The target is a PsbP C-terminal domain-containing protein from Pentapetalae.

Target sequence: MSSPRTLFPVSLPKASLSSTQQHNPDTTHYLNLNTNNDNTHKATQLGFLSKRRNLNLVILALFSNGFLPNMTTKPILAEELQLQRYIDPKEGFTLLRPSSWIKVDKAGATVLFEEANKGSNNVGVVVNPVRLTSLGEFGTPQFVAEKLIQAERRKESTNDAEVISVAERSGQGGSQVYEFEYKVDSTRGGMKRIFSAVFVASKKLYLLNITHSDKPDSPLDVHTRMMLEQVLHSFDAAPQT

Starting minibinder sequence: MTFMERIEELKKKGFTDEELDIIIEDAIGYALRGIQVPFSDELLEKLAKAFGTTIEDIRKKRLEYLVN

The two are predicted to dock like this:
Amino acid sequence: MSSPRTLFPVSLPKASLSSTQQHNPDTTHYLNLNTNNDNTHKATQLGFLSKRRNLNLVILALFSNGFLPNMTTKPILAEELQLQRYIDPKEGFTLLRPSSWIKVDKAGATVLFEEANKGSNNVGVVVNPVRLTSLGEFGTPQFVAEKLIQAERRKESTNDAEVISVAERSGQGGSQVYEFEYKVDSTRGGMKRIFSAVFVASKKLYLLNITHSDKPDSPLDVHTRMMLEQVLHSFDAAPQT
Amino acid sequence: MTFMERIEELKKKGFTDEELDIIIEDAIGYALRGIQVPFSDELLEKLAKAFGTTIEDIRKKRLEYLVN
Repeated sequence: MSSPRTLFPVSLPKASLSSTQQHNPDTTHYLNLNTNNDNTHKATQLGFLSKRRNLNLVILALFSNGFLPNMTTKPILAEELQLQRYIDPKEGFTLLRPSSWIKVDKAGATVLFEEANKGSNNVGVVVNPVRLTSLGEFGTPQFVAEKLIQAERRKESTNDAEVISVAERSGQGGSQVYEFEYKVDSTRGGMKRIFSAVFVASKKLYLLNITHSDKPDSPLDVHTRMMLEQVLHSFDAAPQT
Repeated sequence: MTFMERIEELKKKGFTDEELDIIIEDAIGYALRGIQVPFSDELLEKLAKAFGTTIEDIRKKRLEYLVN
């Protein structure tokens, strides 16, 4: 019987404590949070916005190019994004990680990579023993995201929190992997974009959390976002020794 | 017993839907972000009784009691 204790100290501290220099009022309380829970379902607005965000940038590059297709539609290679493969054979996972980010040892993190001189931007993995046999025991990706964002909103430091996207994919061996993107406006860390991937394997819950600043006056740029999305999608089980 | 079956067992022991929602938020929020949802003293006492333990043990080991 294991007592999963390490979840407490690590998965939060870095992600929630980056920069305290945020006070921008959230001017767009996206309709995806119009669940004022009662009468006024704004589900139509929610579905409308959650589907259009990222695709527009890619479509511009892919479909309007009778002229310079190789320049505008060139696929982004891992080397161009400056990513390298990290494998943890002891715990049994792998991911791509930013080559220029610094590996840092912190209690509770199985591995943590921080952007140089900007440690509030980080990629962290936590692995904890659990008795779950699959993520489906917690519910659908939508339900899990909803509970996660509700928990985030209970923190005193959270001014606003919003789910941006929810997805599910298969990992190694057909395992169920949930992916989440959400944003948090925190009095302590400012406005952040968070990407998470999670799966259960071998009686362990494997959690990837990617945190990056995303302020209106300094938004998460497209190149960095694409790099971090590759990190997110690369998270998977690996042979364990 | 699955996580949701465990939640249903708590419902049979008289936990309200509101209390169960808070418990689910805590379990998922803690597992994925390390968030400890605040439990009222009344909820802590009900959990301690339901699991045959102390309030202090519940505060310390919530994940062990809620996640399978």

No affinity has been measured for these designs; every structure and outcome here is a prediction.

Trial 1 makes the binder substitution D21→W, and the predicted consequence is a loss of binding. D21, on helix 2, grazes target K147, whereas tryptophan finds no lasting contact. An acid probably suits the neighbouring lysine better than a bulky ring does. The starting design remains the template.

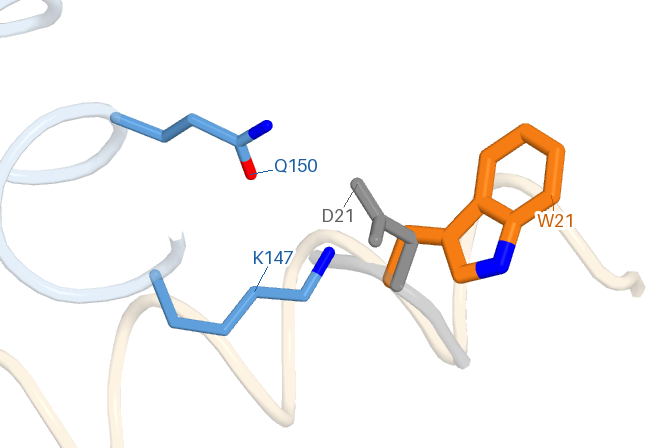
D21→W near target K147 and Q150, with the old side chain gray, the new one orange and target residues blue. Only one of the repeated predictions is pictured each time, with dashes for its possible hydrogen bonds; the description keeps to bonds found in a majority of the models.

In trial 2, the predicted effect of Q36→V with I58→A is an improvement. Neither the loop position 36 nor position 58 on helix 4 holds a steady target contact, before or after. The pose shifts, but the contacts do not explain the gain. Both substitutions enter the template.

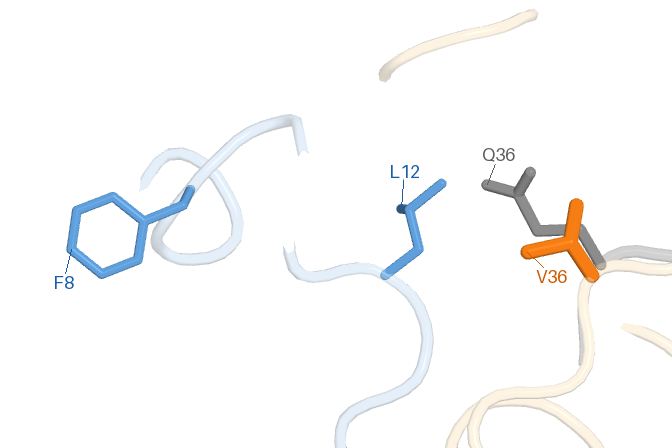
Q36→V, shown with target F8 and L12.

Trial 3 combines P38→G and V67→E and is predicted to underperform the template by a wide margin. V67, on helix 4, packs against target V130 and shares a backbone hydrogen bond with R131. Glutamate keeps neither, and binder N68 also loses its bond to R131. Glycine gives up the light touch of P38 on target R154. Charge may be unwelcome beside V130, though the two substitutions cannot be separated.

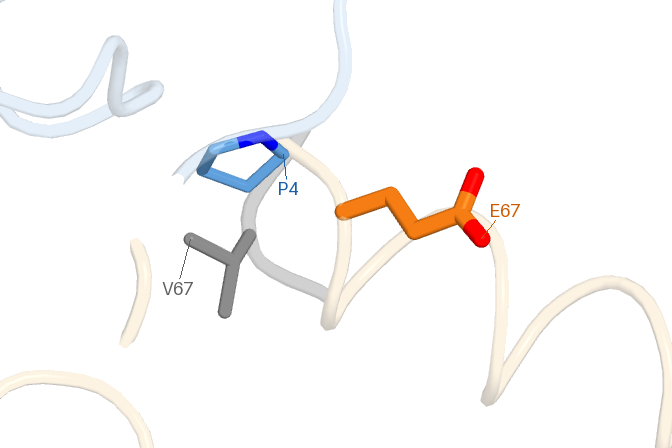
V67→E with target P4, the old binder laid onto the new pose.

In trial 4, D21→S with E25→P is expected to weaken binding greatly. Helix 2 gives up the salt bridges from D21 to target K147 and from E25 to target R154. Serine's backbone bonds to R154 and proline packs against K147, Q150 and A151, apparently without compensating. Proline may also distort the helix.

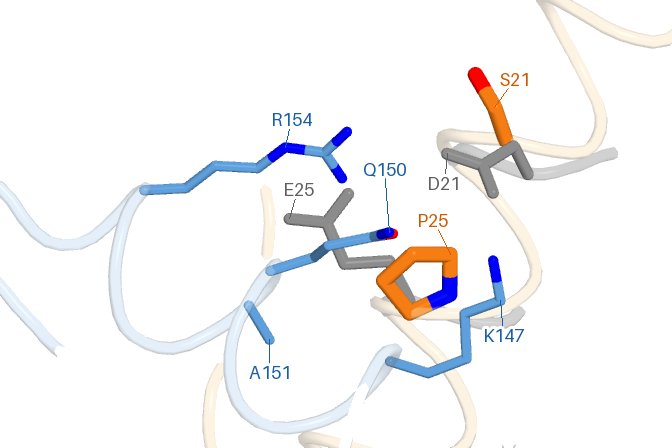
E25→P and D21→S with target K147, Q150, A151 and R154, the old binder laid onto the new pose.

Trial 5 tests P38→Y alone, and the computed result is a loss. The loop proline only brushes target R154, and tyrosine makes no stable contact as the pose moves. Proline's value may lie in shaping the loop.

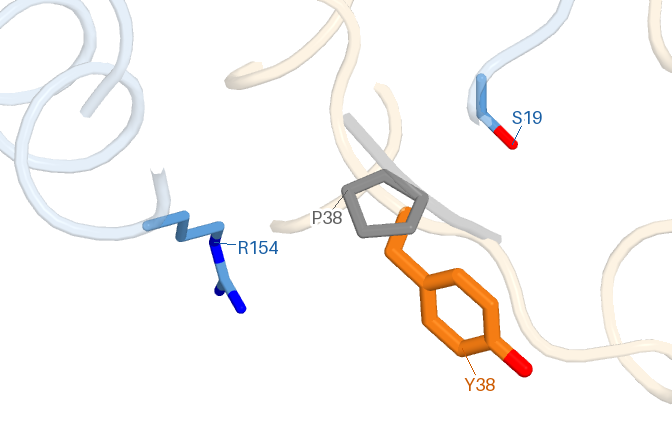
P38→Y, shown with target S19 and R154.

In trial 6, the modelled effect of M4→Y with G29→M is a large reduction in binding. In the template, M4 on helix 1 rests on target F143, and G29 on helix 2 just reaches target A151. The variant yields no reliable complex, so its contacts cannot be read. Crowding at either site is plausible.

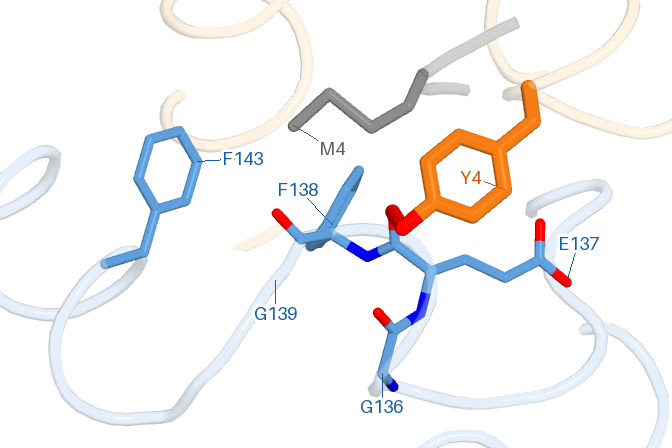
M4→Y, shown with target E137, F138 and F143.

Trial 7, I35→V, is predicted to fall short of the template. The loop isoleucine lies against target A151, E152 and K155. Valine, one carbon smaller, keeps A151 and K155 but loses E152, suggesting that this site needs the longer reach.

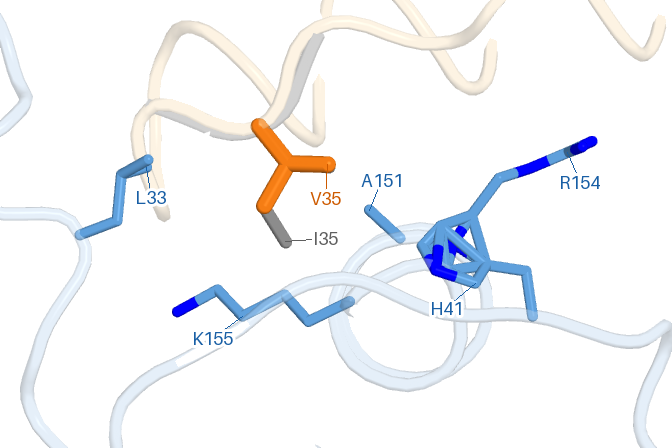
I35→V with target A151, R154 and K155, the old binder laid onto the new pose.

In trial 8, E25→I is expected to improve binding. Glutamate packs on target Q150, A151 and R154, with a salt bridge to R154 and a hydrogen bond to the A151 backbone. Isoleucine trades those polar bonds for packing across K147, Q150 and A151, and binder I28 gains target L148. The carbon-rich portions of these target side chains seem to favor a well-fitted hydrophobic partner, so lost charge at position 25 is unlikely to explain trial 4. I25 joins the template.

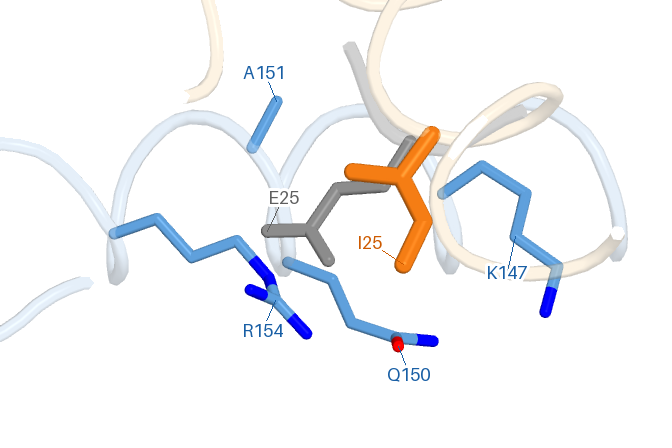
E25→I with target K147, Q150, A151 and R154.

Trial 9 pairs D26→T with Y30→M, for a predicted loss. Neither helix 2 residue has a persistent target contact in the template. Threonine adds none, while methionine reaches target L12 in a shifted pose. These contacts leave the decline unexplained.

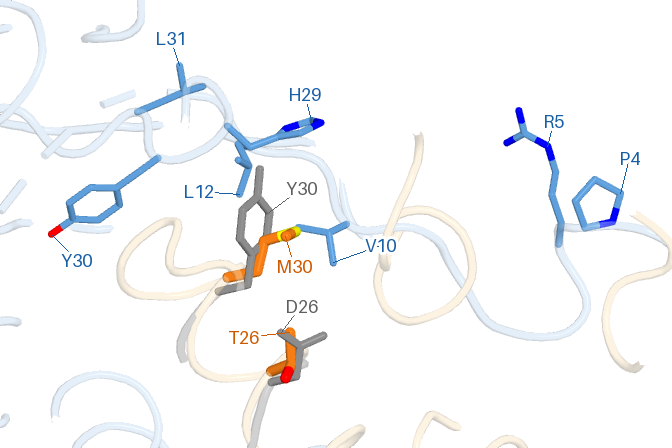
Y30→M and D26→T, with target residues including V10 and L12.

In trial 10, the computed effect of L63→W with L66→F is an improvement. Both helix 4 leucines lack steady target contacts. W63 now packs on target F8, while F66 stays clear of the target. The new aromatic pairing is a plausible cause, although F66 or the accompanying change of pose may contribute. Both are carried into the template.

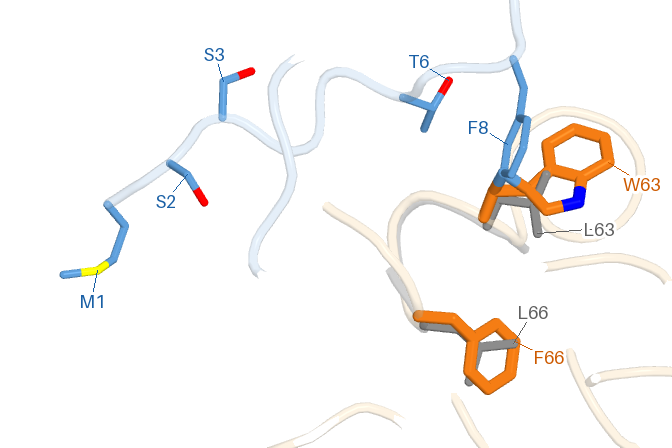
L63→W and L66→F, with target residues including T6 and F8.

Trial 11, A27→P with E64→V, is predicted to underperform the template. P27 gains a faint contact with target F138, and position 64 goes from skimming target R131 to bonding with it through the backbone. However, binder F3 loses its backbone hydrogen bond to target E137, and binder I28 leaves target V144. A proline within helix 2 may unsettle this packing.

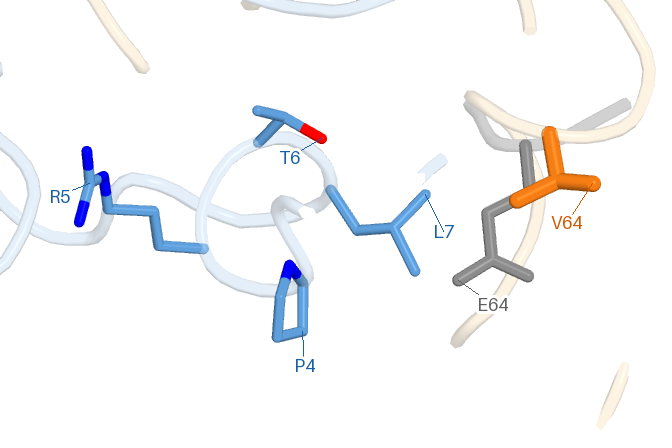
E64→V with target P4, R5, T6 and L7.

In trial 12, I22→P with E64→K is expected to weaken binding. K64 makes the same kind of backbone bond to target R131, while P22 drops isoleucine's marginal contact with target R154. Binder F3 loses its bond to E137, and binder M4 and I25 slip off F143 and R154. Helix strain is again possible, but both this trial and the previous one also remove E64.

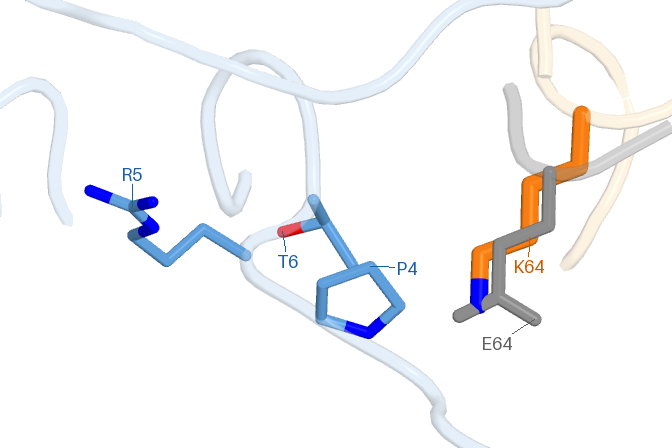
E64→K with target P4, R5 and T6.

Trial 13 introduces I24→A and L32→A, and the modelled consequence is a large loss. On helix 2, position 24 keeps target K147 but loses F143, and position 32 keeps target L148 but loses V198. Binder I28 picks up F143, while the bond from binder F3 to E137 disappears. Alanines probably leave this hydrophobic surface underfilled.

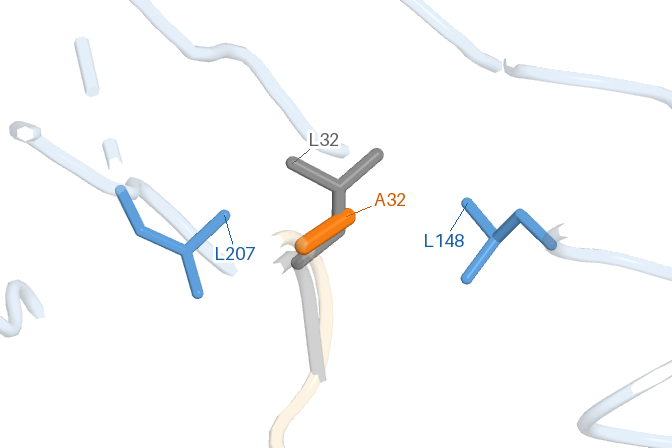
L32→A with target L148 and L207, the old binder laid onto the new pose.

In trial 14, the predicted effect of I22→V with R33→K is roughly neutral. Lysine preserves arginine's packing on target L148 and its salt bridge to E152, but not the hydrogen bond to Y182. Valine loses a glancing contact with target R154. A long, positive side chain at 33 appears to matter more than the Y182 bond. The template is unchanged.

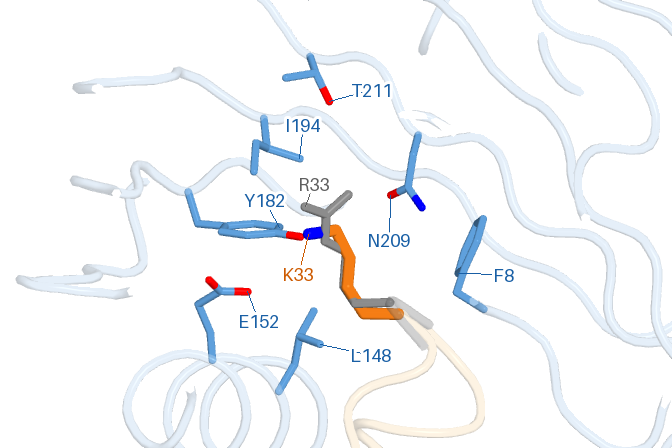
R33→K, with target residues including L148, E152 and Y182.

Trial 15, M4→W, is predicted to rank below the template. Tryptophan still packs on target F143, but binder T2 loses its packing on E137, F3 its bond to E137, and I25 its contact with K147. The rigid ring probably displaces the start of helix 1, where flexible methionine fits.

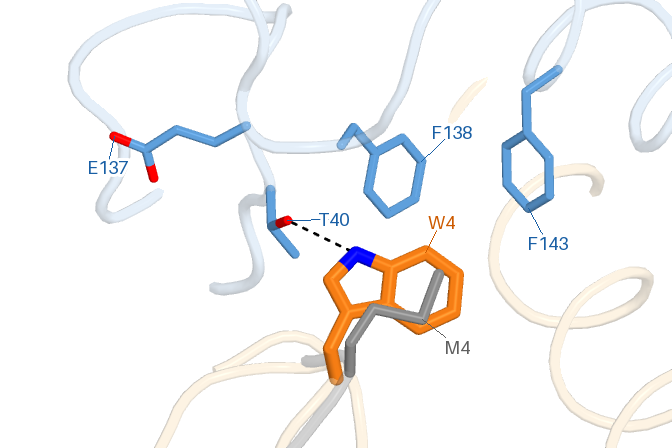
M4→W with target E137, F138 and F143, the old binder laid onto the new pose.

In trial 16, I25→L is expected to weaken binding. Leucine touches the same target residues as isoleucine does in this template: K147, Q150, A151 and R154. Yet binder I28 loses V144 and L148, and binder V37 loses A151. The different branching seems to change how helix 2 sits, so hydrophobicity alone is not enough.

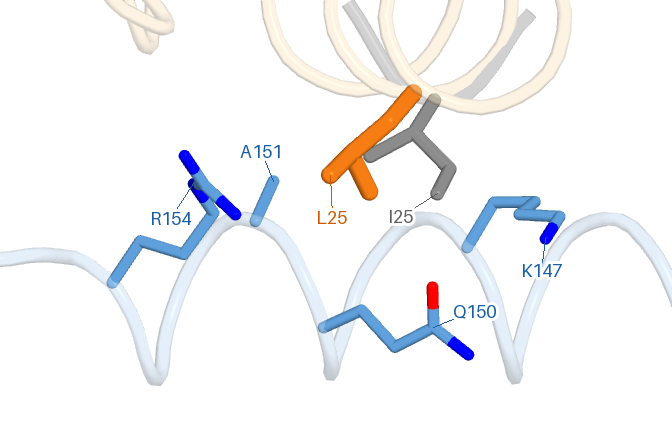
I25→L with target K147, Q150, A151 and R154.

Trial 17 combines G29→L and I35→V, for a large predicted loss. Like glycine, L29 makes only slight contact with target L148 and A151, while V35 loses all steady contact. Binder T2 and F3 give up interactions with E137, and binder I25 leaves Q150. I35→V was already unfavorable on an earlier template, and added bulk at 29 may compound it.

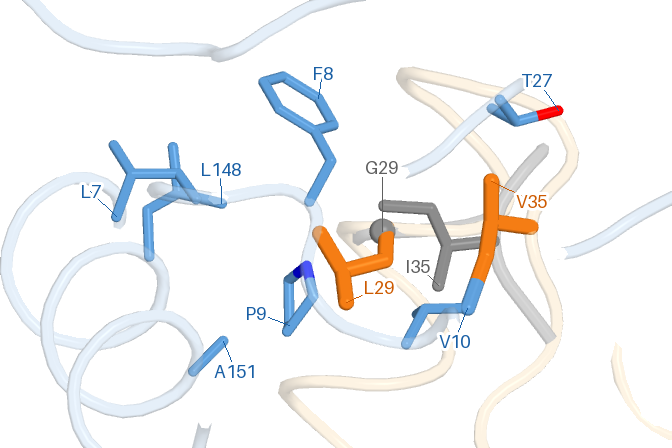
I35→V and G29→L, with target residues including L148 and A151, the old binder laid onto the new pose.

The best design is the template from trial 10, carrying E25→I, Q36→V, I58→A, L63→W and L66→F. It is predicted to bind far better than the start, with a confidently modelled interface.

Final sequence: MTFMERIEELKKKGFTDEELDIIIIDAIGYALRGIVVPFSDELLEKLAKAFGTTIEDARKKRWEYFVN

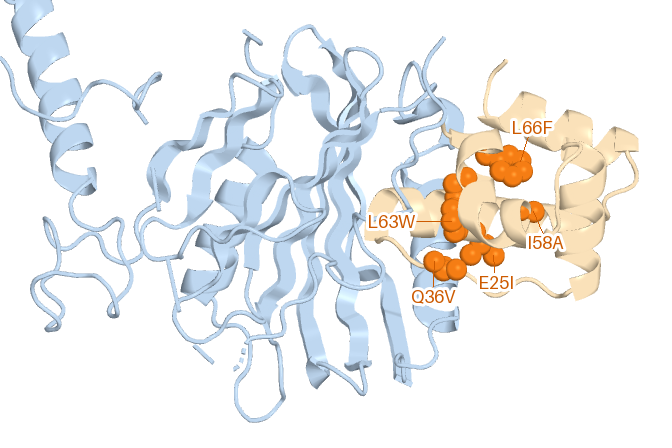
The final complex, with the target pale blue, the binder pale orange and side chains that differ from the start as orange spheres.

The predictions favor a closely fitted hydrophobic face on binder helix 2. I24, I28, A31 and L32 together cover target F138, F143, V144, L148 and V198. Isoleucine is preferred at 25, against K147, Q150, A151 and R154, and at 35, against A151, E152 and K155. Charges flank this face, with an acid at 21 for target K147 and arginine, or probably lysine, at 33 for target E152.

Beyond helix 2, the models favor methionine at 4 against target F143, proline at 38, and backbone hydrogen bonds from binder F3 to E137 and from binder V67 and N68 to R131. Aromatic binder residues Y30 and W63 meet the target loop around F8, though neither was tested alone.

The predictions argue against large rings at 4, 21 and 38, and against valine at 35 or leucine at 25. On the weaker evidence of paired substitutions, they also disfavor prolines in helix 2, alanines at 24 and 32, bulk at 29 and glutamate at 67.